User: The target is a glutathione transferase from the fungus Rhizophagus, possibly just one domain. Its sequence is: MAITVFGRSVSAFNLILFYVLKELGLSYEFVQTTPEEVNSPDYLATKHPFGRTPSLNDDGFQIYETRAIARYLINKYQGTKSSTVLIPSDVQKAALVEQFISVETSYYTQPLNKMLTQLILVKKQGNEPDLKIVNETREEIEKNLDV
The starting design, a 77-residue minibinder, is: SMKELFEEIEEIIEKVIKKLPEETSEILTDLQKKMAKKAKRLLKKADDDDDDDDDGSPIPYLYPLFLLAQALQFVFF

Modelled complex:
């Protein structure tokens, strides 16, 4: 009945959630959060224990992690408000969807986070990036894109 | 539409990357282009598979969407 998304409007993961909600035909309220808010004791205790966005409340049910939220919304609402199918009901086809989502997490998210830590966060702290890590993660990502 | 979303995201990423130091910008521009190209190929493949009534698509729209979102980490990292 009442879906609330907590987050920043320009975050990539918020955009993914908005797309999923739209494809499922779901209305929602968006509550824009500030950096101070996501680090507050109340937000950490009730919405996202790691102080990140997005998080979602579905009529009292609170959940975080964009991929988990997307799976929850699809599992509960697919076929109820729109005809769009994001995850097929056939067990083998649904397993292939999960396989590709796992590929995205395992083979892109992890090496990209390592690379961006060096290229952006280490430099931002006034230190020099570890070019061995940058080169290794870049090669890993490029190899995985060819699969 | 998904295609319009992809194009908007790519424009945002390119603008942000160009504000980074030159060496970082060169690396991320190259990678962003490769990731976006892969995501667009996957999106086209998912659209093509939707036209086949007897064969469900093995490439879900969620996969190219999450792949493109990884490139947006350049913007918010």
């Amino acid at each position: 009945m009442a879906i609330t998304v907590f987050g920043r409007s320009v975050s990539a993961f918020n955009l993914i959630l908005f797309y999923v909600l739209k494809e499922l035909g779901l209305s929602y309220e968006f509550v824009q959060t500030t950096p101070e808010e996501v680090n507050s004791p109340d937000y950490l205790a009730t919405k996202h224990p790691f102080g990140r966005t997005p998080s979602l409340n579905d009529d009292g049910f609170q959940i975080y992690e964009t991929r988990a939220i997307a799976r929850y919304l699809i599992n509960k609402y697919q076929g109820t408000k729109s005809s769009t199918v994001l995850i097929p009901s056939d067990v083998q086809k649904a397993a292939l969807v999960e396989q590709f989502i796992s590929v995205e997490t395992s083979y892109y998210t992890q090496p990209l986070n390592k690379m961006l830590t060096q290229l952006i966060l280490v430099k931002k702290q006034g230190n020099e990036p570890d070019l061995k890590i940058v080169n290794e993660t870049r090669e890993e990502i490029e190899k995985n894109l060819d699969v | 539409s998904m295609k319009e979303l992809f194009e908007e995201i790519e424009e945002i990423i390119e603008k942000v990357i160009k504000k980074l130091p030159e060496e970082t910008s060169e690396i991320l521009t190259d990678l962003q282009k490769k990731m976006a190209k892969k995501a667009k190929r996957l999106l086209k493949k998912a659209d093509d598979d939707d036209d086949d009534d007897d064969d469900g698509s093995p490439i879900p729209y969620l996969y190219p969407l999450f792949l493109l979102a990884q490139a947006l980490q350049f913007v918010f990292f």
What is the site like?

Model: It is mostly helical, mixing hydrophobic target residues such as I16, F100 and L116 with charged ones such as E104 and R138. The structures and binding outcomes here are predictions from modeled complexes, not measurements. Each mutant is built on, and compared with, the best design so far. Substituted residues are the binder's, and those they contact are the target's.

User: P58 grazes L96 and F100, F66 packs against I16, T66, R67 and E104, and F76 against S11. Does P58E+F66L+F76A increase binding, decrease it or leave it unchanged?

Model: Predicted binding is about unchanged, so the starting design stays. E58 forms a salt bridge with K93, L66 contacts I16, I101 and E104, and A76 loses S11. Gains and losses may cancel.

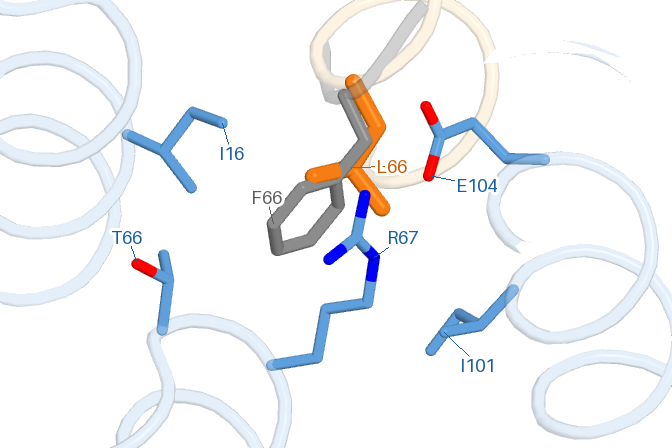
F66L near target I16, R67 and E104, with the old side chain gray, the new orange and target residues blue. Only one of the repeated predictions is pictured each time, with dashes for its possible hydrogen bonds; only those that persist from model to model count as bonds in the text.

User: L31 rests on M115 and I141, and R41 skims L145. With L31E+R41H+F66D, would binding strengthen?

Model: No, it is predicted to weaken greatly, with no reliable placement. Burying two carboxylates is probably costly, especially near target E104.

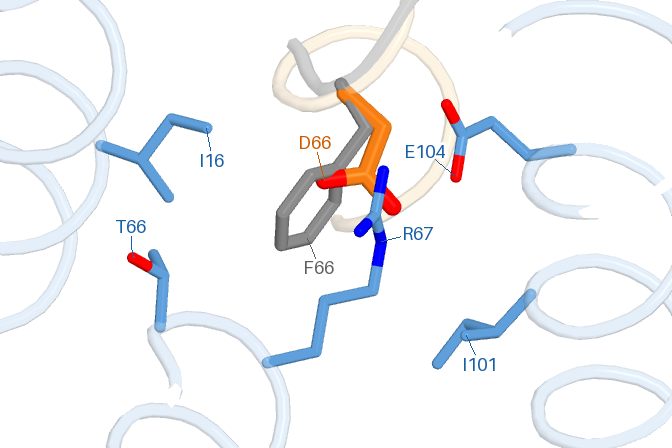
F66D near target I16, R67 and E104.

User: M35 touches L145, G56 grazes K93, and Q70 hydrogen-bonds to E104 and T109. Should I expect a boost from M35F+G56N+Q70A?

Model: No, expect little change. F35 spans Y108, L112, I141 and L145, and N56 hydrogen-bonds to K93, perhaps offsetting the bonds A70 cannot make.

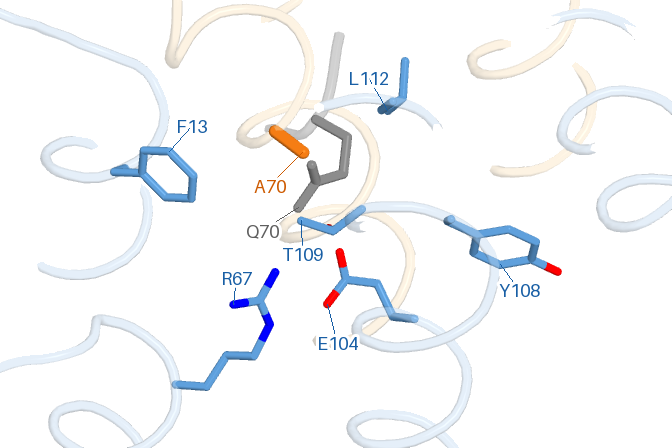
Q70A near target E104 and T109.

User: D55 lies just within reach of K93. Is D55E+P58L+F66L worse than the best design so far?

Model: Yes, it is predicted to be worse. The binder shifts, L66 loses I16, and binder Q70 loses its bond to E104. E55 and L58 offer little apparent compensation.

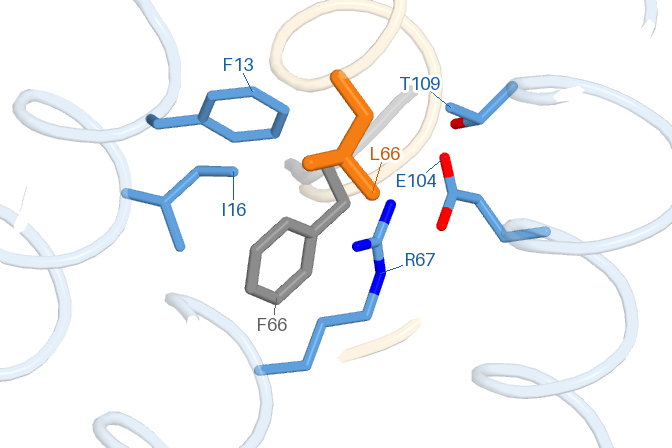
F66L near target I16, R67 and E104, with the old binder overlaid on the new pose.

User: I27 contacts L119 and R138, P60 contacts V97 and F100, and L62 brushes I74 and its neighbors. Does I27H+P60K+L62I improve or spoil binding?

Model: It is predicted to spoil it badly, leaving the pose uncertain. Histidine and lysine may suit these largely nonpolar contacts poorly.

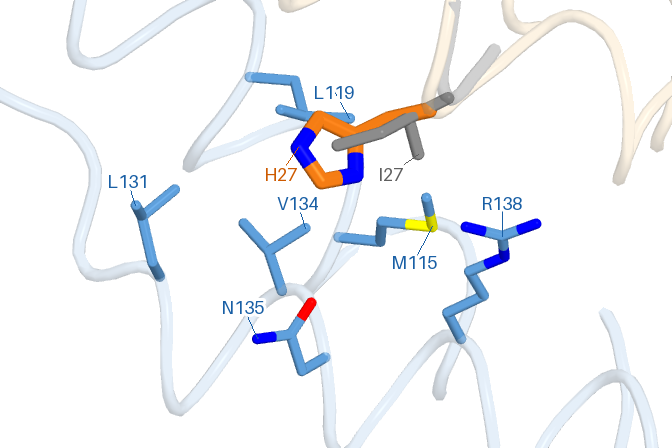
I27H near target M115, L119 and R138.

User: L28 touches L116 and L119, while F77 lies against L116, T117, I120 and L121. How would you classify L28F+L31Q+F77Y?

Model: As a large predicted decrease, without a dependable pose. Added bulk and polarity may both disturb this hydrophobic patch.

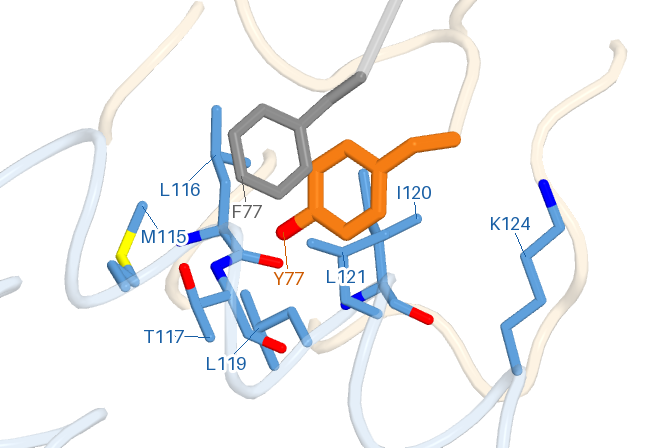
F77Y near target L116, I120 and L121, overlaid on the earlier pose.

User: M2 sits on Y19. Would M2V+L31F+F66Y bind more strongly?

Model: No, modeled binding is far weaker, with no trustworthy pose. Tyrosine's hydroxyl may not fit at 66, but any of the substitutions could be responsible.

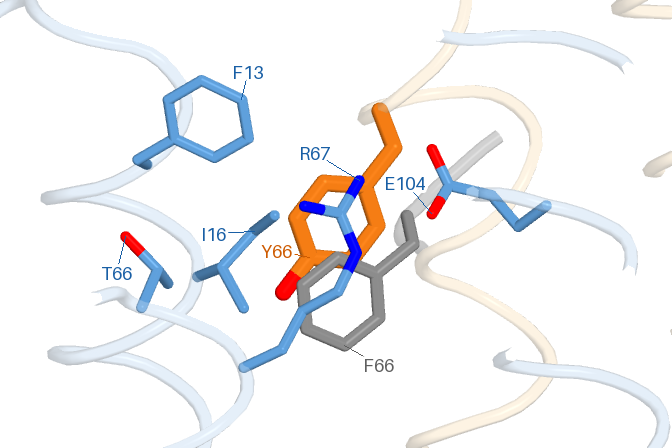
F66Y near target I16, R67 and E104, overlaid on the earlier pose.

User: D30 forms a salt bridge with R138. Is D30N+F66L+F77L likely to help?

Model: No, expect a decline. The binder moves, N30 loses the bridge, L66 keeps only I16, and L77 merely grazes I120 and K124. The leucines probably cover too little of the surface the rings occupied.

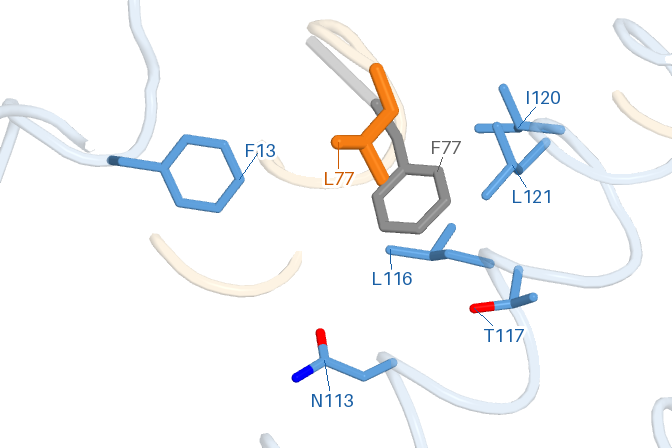
F77L near target L116, I120 and L121.

User: Y63 contacts F100 and E104, L65 contacts I16 and Y19, and F76 touches S11. Is Y63Q+L65V+F76D worse at binding?

Model: No, it is predicted to be better and becomes the best design so far. Q63 lies against V97 and F100, V65 keeps both partners, and D76 gains a salt bridge to R8 and a hydrogen bond to S11. Binder E4 also pairs with target K22. Aspartate plausibly suits its polar partners, though its contribution isn't isolated.

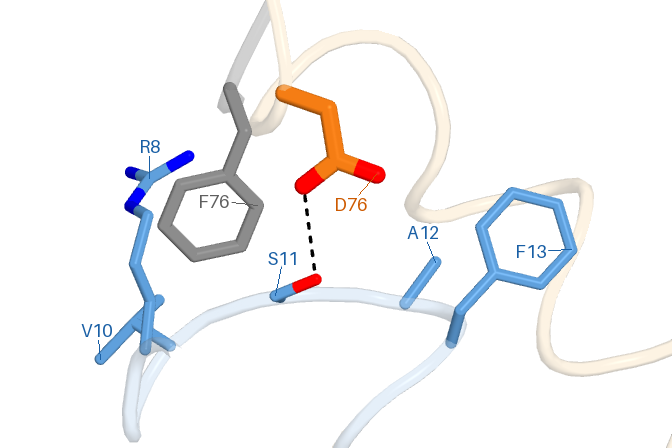
F76D near target R8 and S11.

User: I12 and V75 now touch V10, while L62 packs against I74 and I87 and bonds to L86 backbone to backbone. Does I12R+L62M+V75Q help or hurt?

Model: The prediction is that it hurts. R12 reaches L15 and Q75's backbone bonds to R8, but M62 makes no lasting contact and binder E4 loses K22. Leucine's shape may matter at 62.

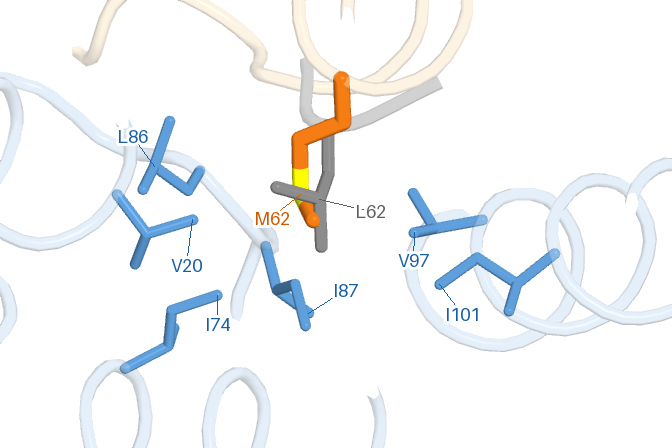
L62M near target I74, L86 and I87.

User: L5 rests on Y19, L31 on M115 and I141, and L67 on Y108. What is the effect of L5A+L31F+L67M?

Model: Predicted binding decreases. A5 keeps Y19, F31 adds R138 and E142, and M67 adds F100. Apart from binder E4 losing K22, the contacts don't explain the decline.

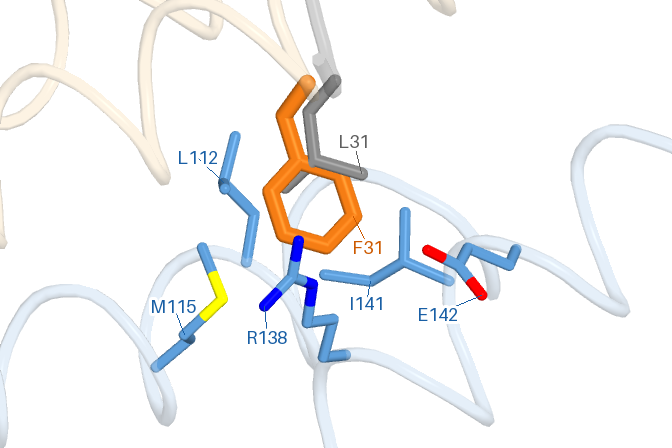
L31F near target M115, R138 and I141.

User: R41 skims L145, L42 touches F100, and Y61 touches P88. Would R41Q+L42A+Y61W strengthen binding?

Model: No, it is expected to weaken sharply. None of the new residues holds a contact, and binder L62 leaves I74 and I87 as the pose changes. Lost hydrophobic packing is a plausible cause.

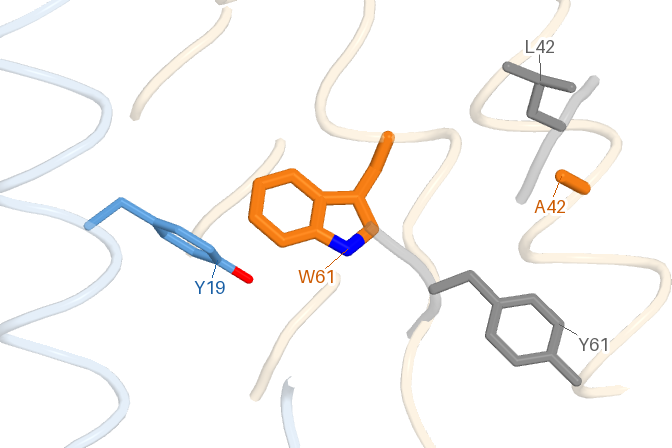
Y61W and L42A with target Y19, the old binder overlaid on the new pose.

User: L5 contacts Y19, M35 contacts L112 and L145, and P58 has no steady partner. Should I expect a boost from L5F+M35F+P58A?

Model: Yes, a boost is predicted, making this the best design so far. F5 covers L15 and Y19, F35 spans Y108, L112, I141 and L145, and A58 stays free. The rings probably bury more hydrophobic surface, although M35F brings no net gain in the earlier mutant containing Q70A.

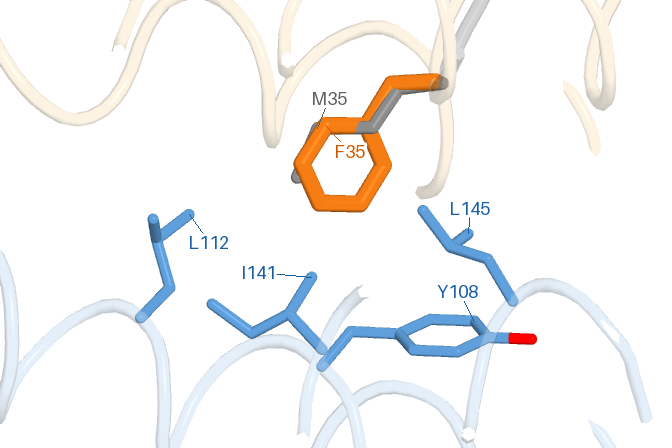
M35F near target Y108, L112, I141 and L145.

User: I12 only brushes V10 and L15, as P21 does K123 and T24 does L119. Is I12R+P21D+T24A worse?

Model: Yes, it is modeled as worse, although R12 bonds to the S9 backbone, D21 pairs with K123, and A24 packs against L119. Binder K38 loses its bond to Y108, but the contacts give no clear explanation.

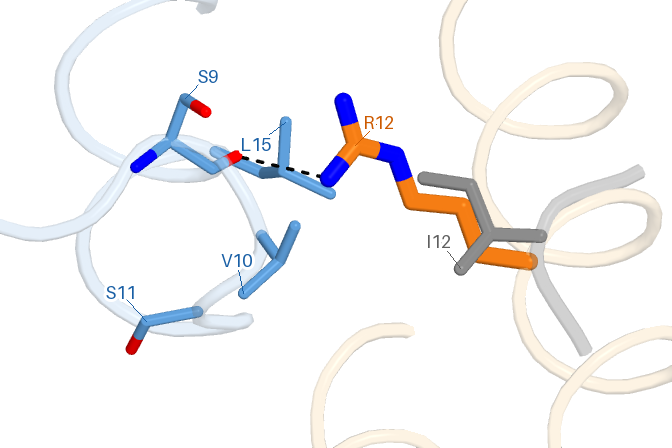
I12R near target S9 and L15.

User: Q63 lies against V97 and F100, L72 against A12, and F74 against L116. Does Q63L+L72F+F74G improve or spoil binding?

Model: It spoils predicted binding severely. The binder shifts, L63 keeps only F100, and F72 and G74 hardly reach the target. Glycine removes a packing ring and may destabilize the helix.

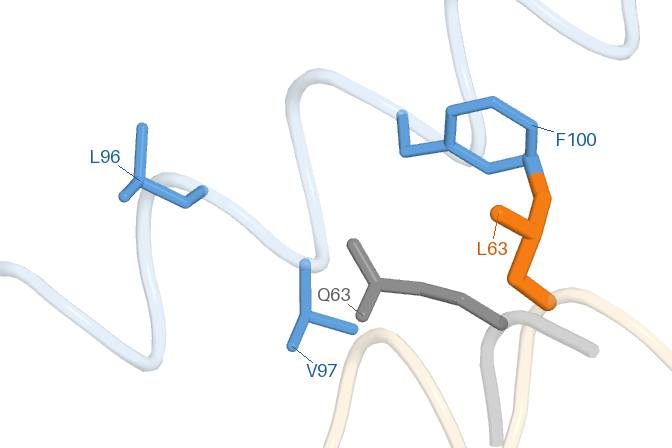
Q63L near target V97 and F100.

User: L28 touches L116, Y61 touches L86, and K38 hydrogen-bonds to Y108 and the L145 backbone. How does L28A+K38Q+Y61L rate?

Model: As a predicted decrease. A28 loses contact, L61 only grazes Y19 and L86, and Q38 packs against L145 without either bond. The shorter side chains probably lack the reach.

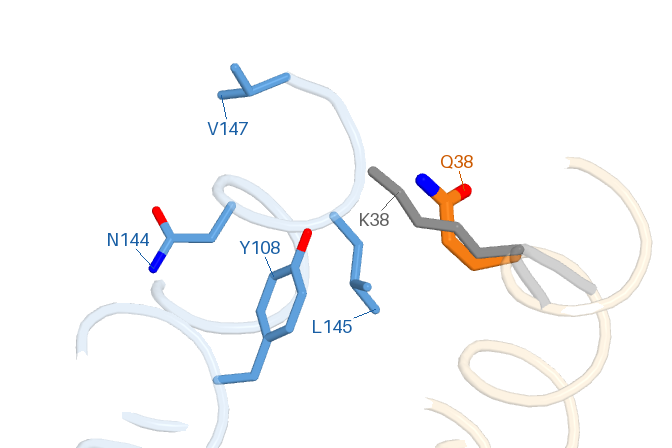
K38Q near target Y108 and L145.

User: S57 skims K93, L72 contacts A12, and D76 bonds to R8 and S11. With S57F+L72I+D76Q, would binding get stronger?

Model: No, the prediction is much weaker binding in an altered pose. All three make only glancing contacts. Neutral Q76 cannot form the R8 salt bridge, which likely contributes.

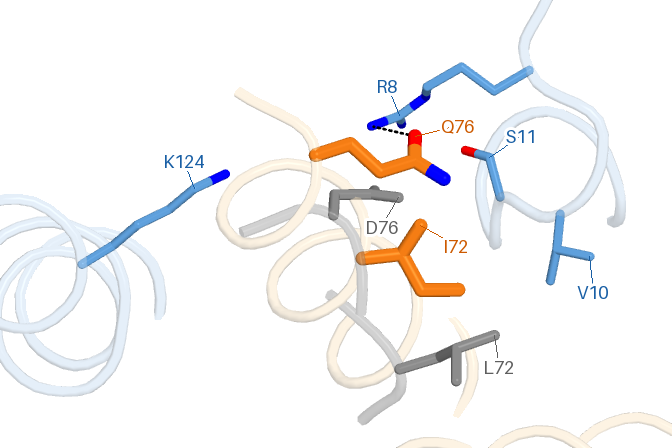
D76Q and L72I near target R8, V10 and S11, with the old binder overlaid on the new pose.

User: F5 covers L15 and Y19, A69 touches I16, and F74 touches L116. Is a boost likely from F5V+A69W+F74Y?

Model: No, expect a steep decline. V5 loses contact, W69 lands on V10 and L15, and Y74 moves to L121 and K124. Tryptophan may be too large to sit against I16, displacing the binder.

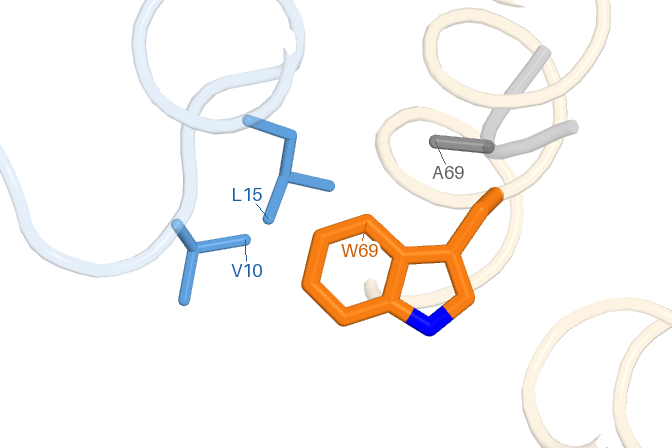
A69W near target V10 and L15, with the old binder overlaid on the new pose.

User: K34 forms a salt bridge with E142, K38 bonds to Y108 and L145, and F74 rests on L116. Is K34F+K38R+F74M worse?

Model: Yes, far worse in the prediction, with no credible pose. Phenylalanine cannot keep the bridge, and arginine and methionine may fit less well.

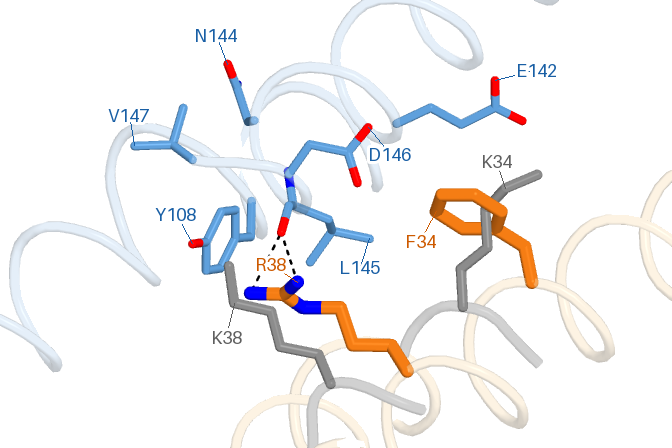
K38R and K34F near target Y108, E142 and L145.

User: Which design is best overall, and what does this target want?

Model: The best carries L5F+M35F+P58A+Y63Q+L65V+F76D and is predicted to bind far better than the start, with a confidently modeled interface. Its sequence is: SMKEFFEEIEEIIEKVIKKLPEETSEILTDLQKKFAKKAKRLLKKADDDDDDDDDGSAIPYLQPVFLLAQALQFVDF

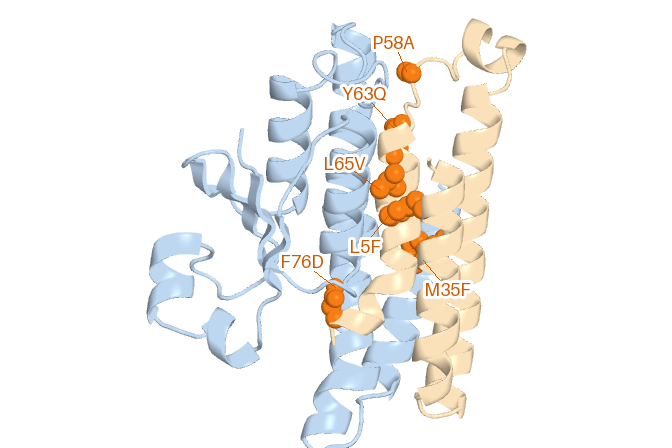
The final complex, with the target pale blue, the binder pale orange and side chains that differ from the start as orange spheres.

Substitutions come in groups, so individual preferences are inferences. The predictions favor a hydrophobic interface carried by binder helices two and four, supported by the first. Phenylalanine suits binder position 5 against L15 and Y19, 35 against Y108 and L145, 66 against I16, and 74 and 77 around L116. Aliphatic residues suit 27, 28, 31, 62, 65 and 72, with a small alanine at 69.

They also favor matched polar partners: binder D76 with target R8 and S11, E4 with K22, D30 with R138, K34 with E142, K38 with Y108, and Q70 with E104 and T109. They argue against putting charge on hydrophobic contacts, stripping away packing rings, adding bulk at 31 or 69, and assuming that more contacts mean a better design.